# Fitting a minibinder to RemB, side chain by side chain

A lone tryptophan sits in a loop of RemB, an extracellular matrix regulator from Bacillus and our target. It shares the binding site with a helix-borne phenylalanine and a largely hydrophobic strand.

The target sequence: MYISIGGDQVVKAKDLLAVLDCQTVKNSSSVQEFLGKWPVKPIQIGTDTCKSIVVTANHIYFSPLSSSTLIKRSKRGPLYD

The starting 75-residue minibinder: GPSPYELYLYGEKDLSDDRVALILVQRNRKTGEFDVLPLKAPKKRVIVVRLGDAPPDDRFDAETRAEARRVAAEL

A model of the two together, with the target as the first chain:
């Protein structure tokens, strides 16, 4: 099962680990340190807009969709059975 | 496309009523080496979507699990 995370980008639902608001990068040294230790540059979806940071098993994405939107999409799959 | 690294969610730890730590484990696909990466954030700014399917216990060796536990204990 796939979840759209903005633009044409989809991820497997099982690979979706966490969603953070982009404000956390600005306000959290732990988030900044985590992103700095992740060895692959995050993938910007679409333009420069960042509403959420999507942490997956394979990549980290900057998404123009809000965290609330992405959480709703993840819950509408098998989790709403 | 395939990343040279994999990321797993080992677990989470409540730090307070409004803060959480995610204990993430990164695997280098080439070497098989693991690194433990903690991620602390306000609960209202982070949502754990899933812990995945069954825990990947057979993917982590005992040393990696011990390191993840040490990191969690220090948070």
């Amino acid at each position: 099962m796939y979840i759209s995370i903005g633009g044409d980008q989809v991820v497997k639902a099982k690979d979706l680990l966490a969603v953070l608001d982009c404000q956390t990068v600005k306000n959290s040294s732990s988030v900044q340190e985590f992103l700095g230790k992740w060895p692959v540059k995050p993938i910007q979806i679409g333009t420069d807009t960042c509403k959420s940071i999507v942490v997956t098993a394979n990549h980290i994405y900057f998404s123009p969709l809000s965290s609330s939107t992405l959480i709703k999409r993840s819950k509408r799959g098998p989790l709403y059975d | 496309g395939p990343s040279p690294y994999e990321l797993y969610l080992y677990g989470e730890k409540d730090l307070s009523d409004d803060r959480v730590a995610l204990i993430l484990v990164q695997r280098n696909r080439k070497t098989g080496e693991f690194d433990v990466l903690p991620l602390k954030a306000p609960k209202k700014r982070v949502i754990v979507v899933r812990l995945g399917d069954a825990p990947p216990d057979d993917r982590f060796d005992a040393e990696t699990r011990a390191e993840a536990r040490r990191v969690a204990a220090e948070l």

All structures and outcomes here are computed, so each verdict describes predicted interface quality, untested by experiment. Each candidate makes substitutions in the baseline, the best binder so far.

## 1. I47W/G52E

Binder I47, on strand 4, pairs backbones with target V19 and rests against target I71. Loop residue G52 has no steady contact. Would I47W/G52E likely compromise the binder's hold?

Prediction: Yes, severely, so the baseline stays. No reliable bound arrangement emerges. Tryptophan may be too bulky beside the paired strands, though G52E could also contribute.

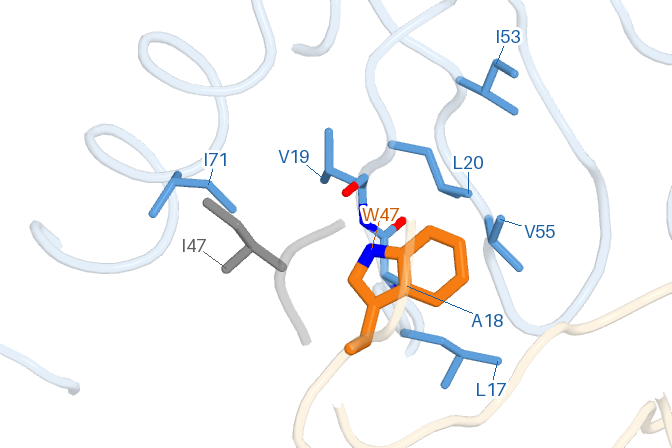
I47W laid onto the earlier design's pose near target V19 and I71, with the old side chain gray, the new one orange and target residues blue. Each close-up shows one of several predicted models, with close polar atoms joined by dashes; some don't hold up in repeat predictions, and the text doesn't count them.

## 2. R45H

From a binder loop, R45 makes a salt bridge and a backbone hydrogen bond with target D21, and contacts target Q23 and T24. True or false: R45H would outperform the baseline.

Prediction: False, the two would tie. Histidine merely leans on target D21, suggesting that arginine's polar bonds are dispensable.

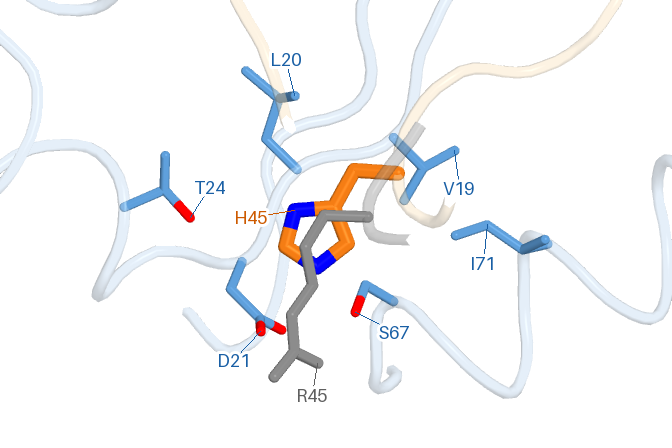
R45H near target D21 and T24, with the old binder laid onto the new pose.

## 3. Y5W/P38Y

Binder Y5, on strand 1, lies against RemB's tryptophan, W38, and its neighbour P39. Binder P38, on strand 3, grazes target S30 and F34. Is Y5W/P38Y a stronger binder than the baseline?

Prediction: No, equivalent. The new tryptophan reaches target V40, but the new tyrosine remains peripheral. Binder S3 and P4 lose contacts, perhaps cancelling any gain.

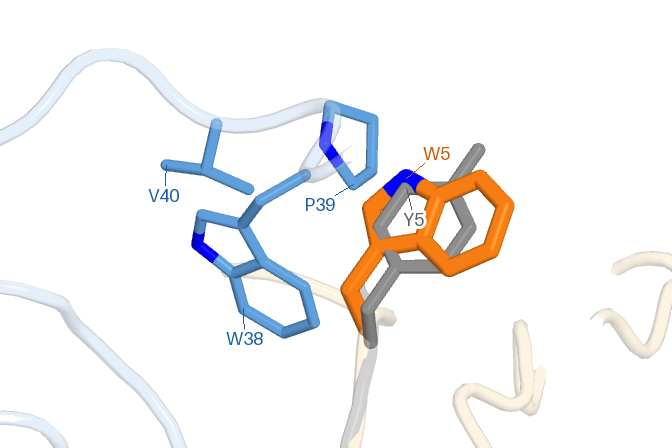
Y5W beside target W38, P39 and V40.

## 4. K40V/I47T

Binder K40, on strand 3, hydrogen-bonds to target S30 through its backbone, while I47 meets target V19 and I71. Would K40V/I47T likely loosen the hold?

Prediction: Unlikely; it would probably tighten, and this becomes the baseline. Valine adds a backbone bond to target S28. Threonine, branched like isoleucine and well suited to strands, preserves the contacts at 47. Either substitution could be responsible.

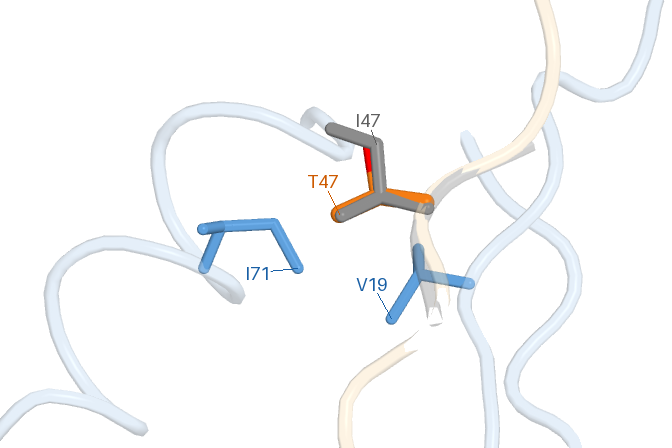
I47T beside target V19 and I71.

## 5. Y5F

Binder Y5 lays its ring against target W38 and P39. True or false: Y5F, which removes the hydroxyl, would beat the baseline.

Prediction: False, they would finish level. Phenylalanine keeps the same partners, so the ring seems sufficient.

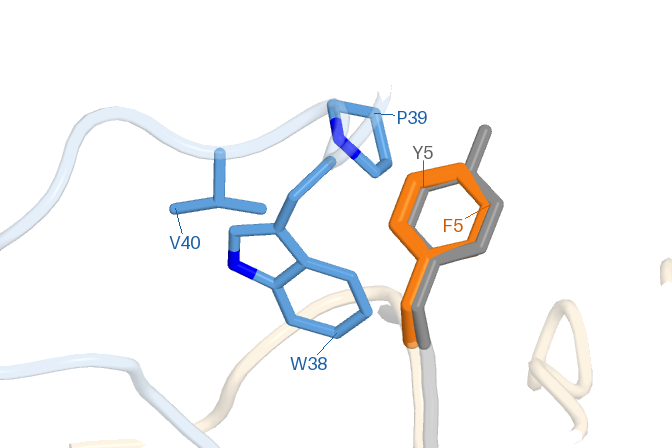
Y5F next to target W38, P39 and V40.

## 6. S3A

In the binder's opening loop, S3 hydrogen-bonds to the backbone of target N58. Does S3A make a stronger binder?

Prediction: No, an equivalent one. Alanine still touches target N58 but forfeits the bond, which is probably worth little so near the chain's end.

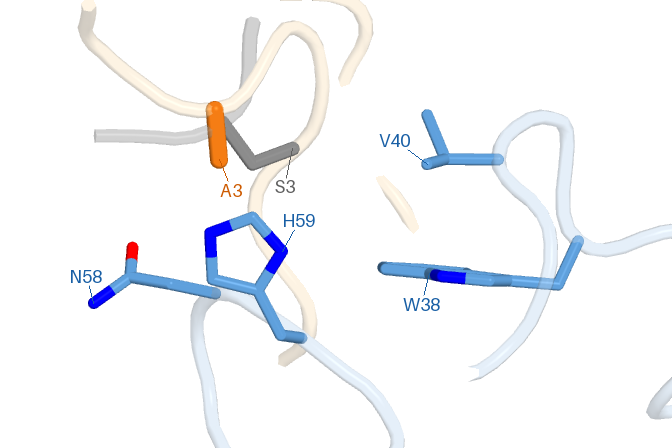
S3A near target N58 and H59.

## 7. L24F/V49I

Binder L24, on strand 2, touches target F34. Loop residue V49 sits against target L16 and L17, pairing backbones with the latter. Would L24F/V49I likely compromise the hold?

Prediction: Unlikely; the grip should improve, and both substitutions carry forward. Phenylalanine extends to target L17 and V55, isoleucine keeps valine's contacts, and binder L51 meets target S74. Larger hydrophobic side chains plausibly fill this greasy surface better, though neither earns the credit alone.

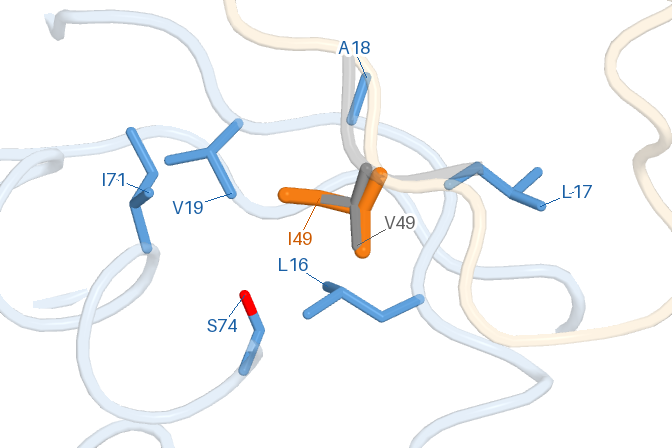
V49I among target L16, L17, I71 and S74.

## 8. V46T/I49E

Binder V46, on strand 4, contacts target L20, and I49 covers target L16 and L17. True or false: V46T/I49E would outperform the baseline.

Prediction: False, it would underperform and is dropped. Threonine retains target L20. Glutamate hydrogen-bonds to target S74 but stops packing against target L17, although their backbone bond survives. The likely cost is placing polar groups against leucines, at either or both positions.

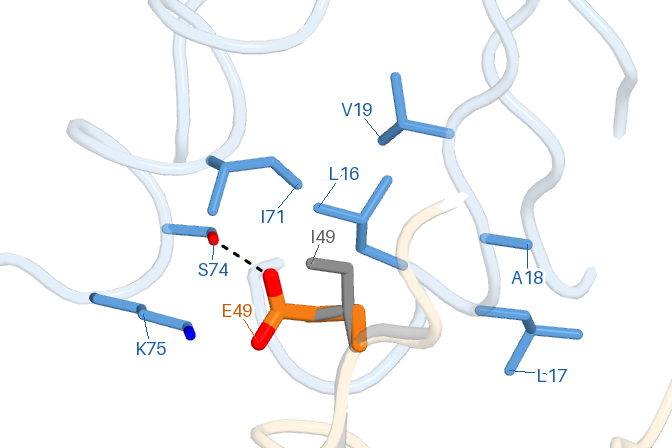
I49E near target L16, L17 and S74.

## 9. E6K/F24N

Binder E6, on strand 1, skims target W38 and A57, while F24 spans target L17, F34 and V55. Is E6K/F24N a stronger binder than the baseline?

Prediction: No, far weaker. Lysine settles against target A57 and binder I49 and R50 gain contacts, but asparagine keeps only target F34, and binder Y5 loses target W38. A polar amide in the hydrophobic patch is the likelier culprit, though the pair leaves that unproven.

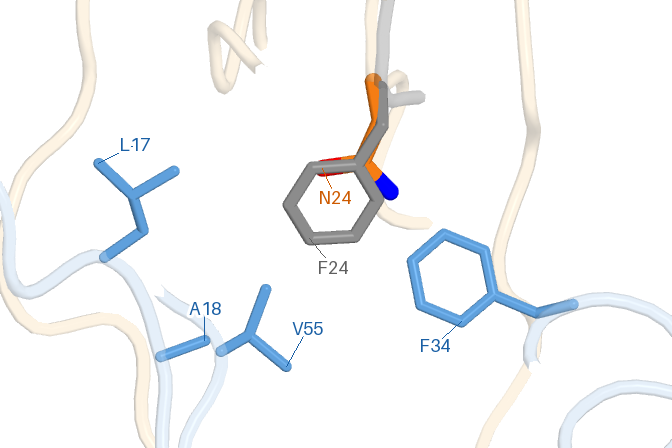
F24N facing target L17, F34 and V55.

## 10. G11E

Binder G11, on strand 1, has no lasting contact with RemB. Would G11E likely weaken the hold?

Prediction: Unlikely; it probably stays the same. Glutamate finds no partner either, apparently lying outside the interface.

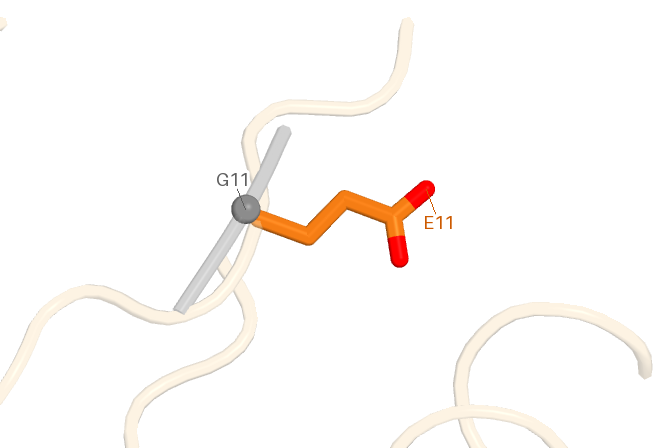
G11E, with no target residue close enough to draw.

## 11. E6R

Binder E6 only brushes target W38 and A57. True or false: reversing its charge with E6R would beat the baseline.

Prediction: True, and it becomes the new baseline. Arginine forms a salt bridge with target D15 and rests on target A57. Binder R50 engages target K14 and L17, while binder G1 and S3 lose hydrogen bonds. Offering a positive charge to the target's aspartate probably explains the gain.

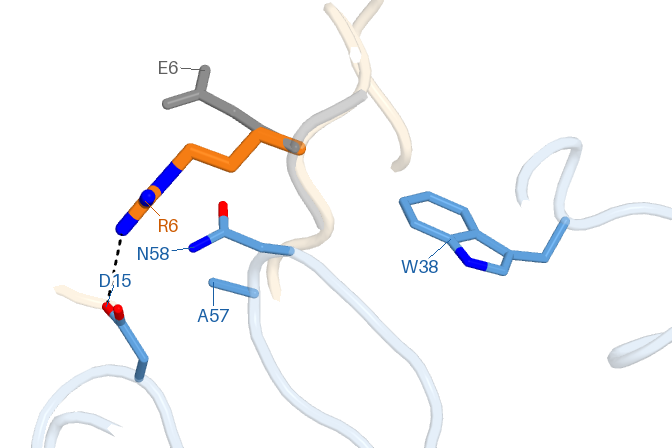
E6R near target D15, W38 and A57.

## 12. L7E/L39F

Binder L7, on strand 1, nestles among target L17, W38 and A57. On strand 3, L39 meets target L20, V31 and F34. Does L7E/L39F bind more strongly than the baseline?

Prediction: No, far more weakly. Phenylalanine keeps leucine's partners, but glutamate loses target L17, and binder Y5 and Q26 part from target W38. Burying a charge is a plausible cause, although both substitutions are suspects here.

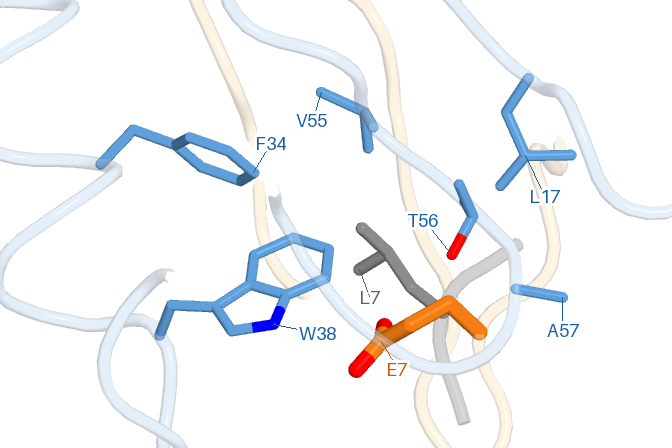
L7E among target L17, W38 and A57.

## 13. Y8L/R50G

Binder Y8, on strand 1, hardly reaches target L17. Loop residue R50 touches and hydrogen-bonds to target K14 and L17. Would Y8L/R50G likely compromise the hold?

Prediction: Unlikely; little should change. Leucine stays marginal, and glycine loses target K14 but preserves the backbone bond to target L17. The backbone may be what counts at position 50.

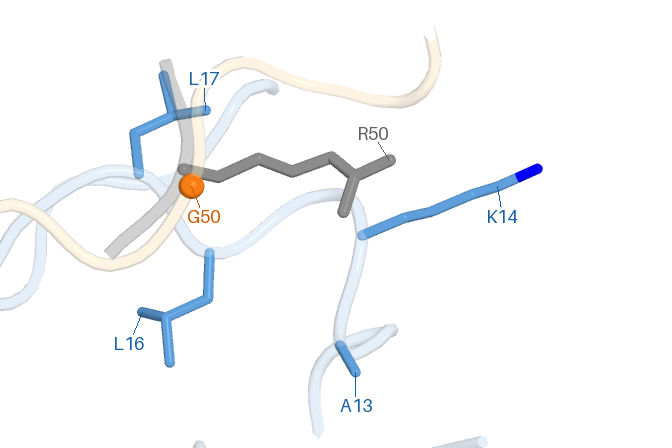
R50G beside target K14 and L17.

## 14. F24L/I49V

Binder F24 contacts target L17, F34 and V55, while I49 now reaches target L16 through V19, plus S74. True or false: reverting both with F24L/I49V would outperform the baseline.

Prediction: False, the two would tie, so the baseline keeps F24 and I49. Their packing shrinks to target F34 and L16, respectively. The contacts don't explain why undoing an earlier gain costs nothing, though binder R6 may now compensate.

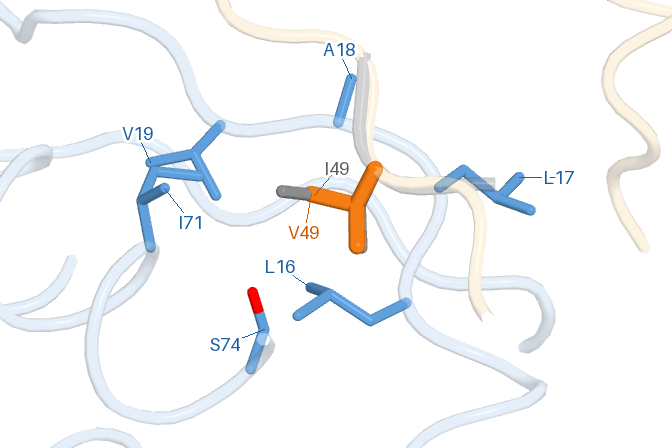
I49V near target L16, L17, V19 and S74.

## 15. L7E

Binder L7 fits against target L17 and W38 and pairs backbones with target A57. Is L7E alone a stronger binder than the baseline?

Prediction: No, far weaker. Glutamate retains those contacts, yet binder Y5 and Q26 again lose target W38. This substitution is enough for a loss like candidate 12's, probably because the carboxylate sheds water without finding a countercharge.

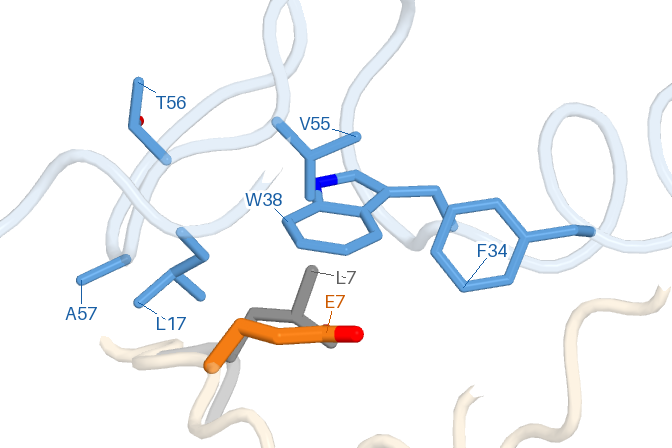
L7E facing target L17, F34, W38 and A57.

## 16. R45F

Binder R45 lies along target D21, Q23 and T24, with a salt bridge to the aspartate. Would R45F likely loosen the hold?

Prediction: Unlikely; it should stay much the same. Phenylalanine preserves the packing and backbone bond without the side-chain polar bonds. As with histidine, the salt bridge looks optional, perhaps because water competes for it.

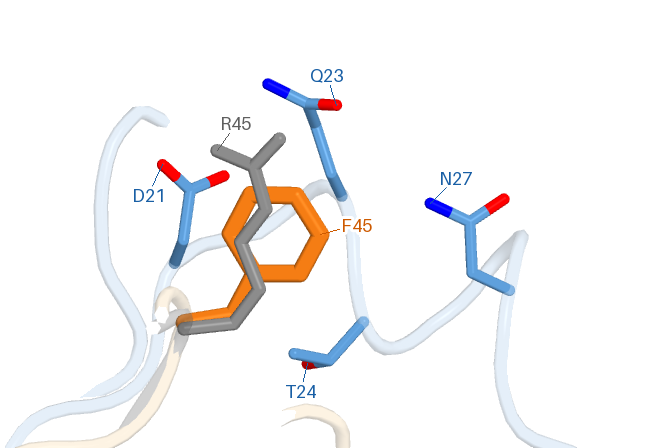
R45F alongside target D21, Q23 and T24.

## 17. E12V

Binder E12, on strand 1, has no consistent partner on RemB. True or false: E12V would beat the baseline.

Prediction: False, it would be a draw. Valine also stays clear of the target, which probably explains the indifference.

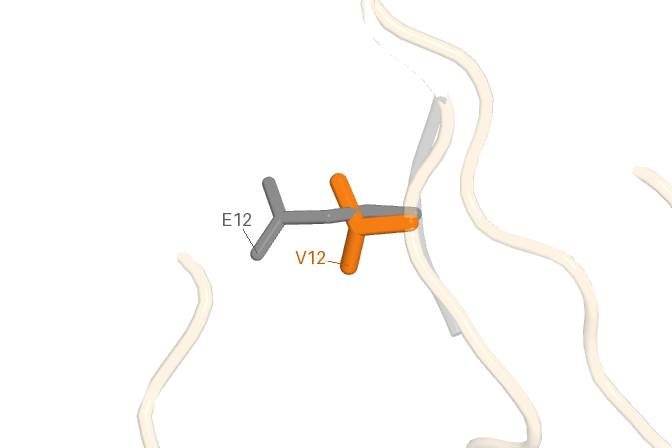
E12V, with no target residue near enough to show.

## 18. V40K/A54P

The backbone of binder V40 bonds to target S28 and S30, while loop residue A54 has no steady contact. Is V40K/A54P a stronger binder?

Prediction: No, equivalent. Lysine gives up the bond to target S28, and proline gains no partner. This hints that I47T mattered more in candidate 4, although A54P and the changed baseline cloud the comparison.

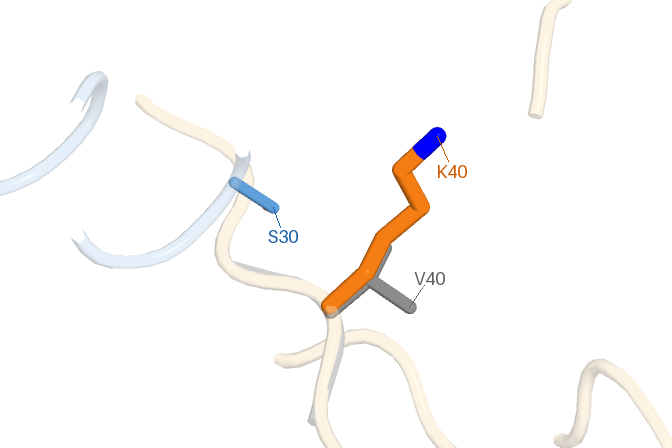
V40K beside target S30.

## 19. L39V

Binder L39 reaches target L20, V31 and F34. Would shortening it with L39V likely compromise the hold?

Prediction: Unlikely; the hold is probably unchanged, and the baseline stands. Valine touches only target F34, but binder L7 now meets that ring too, possibly offsetting the loss.

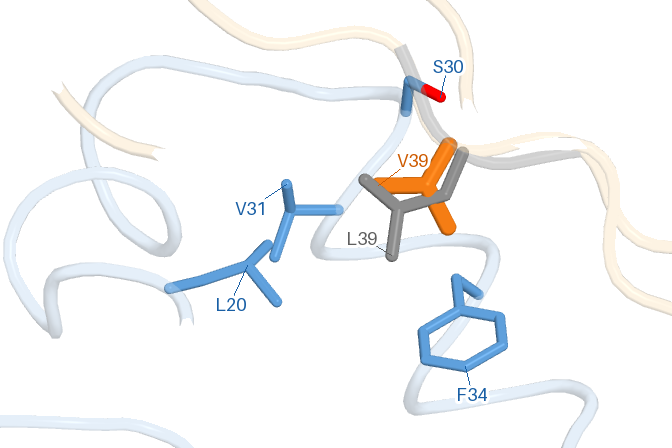
L39V near target L20, V31 and F34.

## What RemB wants from a binder

The best design overall is candidate 11, which carries E6R/L24F/K40V/I47T/V49I. Its interface is confidently modelled, and it is predicted to bind far better than the start.

Its sequence: GPSPYRLYLYGEKDLSDDRVALIFVQRNRKTGEFDVLPLVAPKKRVTVIRLGDAPPDDRFDAETRAEARRVAAEL

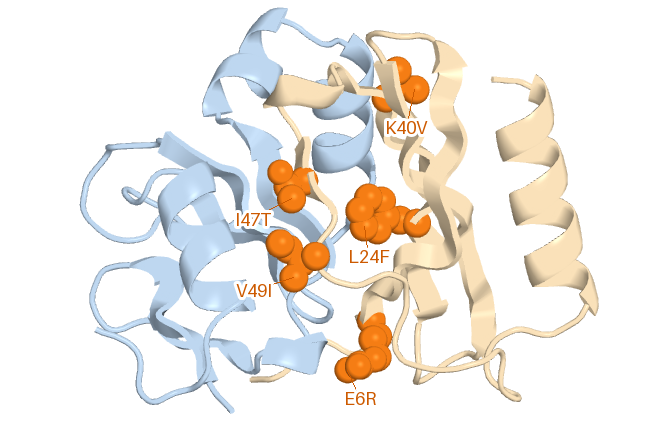
The final complex, with the target pale blue, the binder pale orange and side chains that differ from the start as orange spheres.

The predictions favor a hydrophobic face over target L17, F34, W38 and V55. On the binder, that means leucine at 7, phenylalanine or leucine at 24, and an aromatic ring at 5, with several hydrophobic sizes tolerated at 39. At the edge, they favor arginine at 6, opposite target D15.

Binder positions 45, 47, 49 and 50 pair backbones with the target strand from L17 to D21. Compact, branched side chains suit this stretch: threonine at 47 and isoleucine or valine at 49. Positions 45 and 50 appear more forgiving.

The clearest thing to avoid is glutamate at binder position 7. Asparagine at 24, polar replacements at 46 and 49, and tryptophan at 47 also look risky, though those warnings come only from paired substitutions.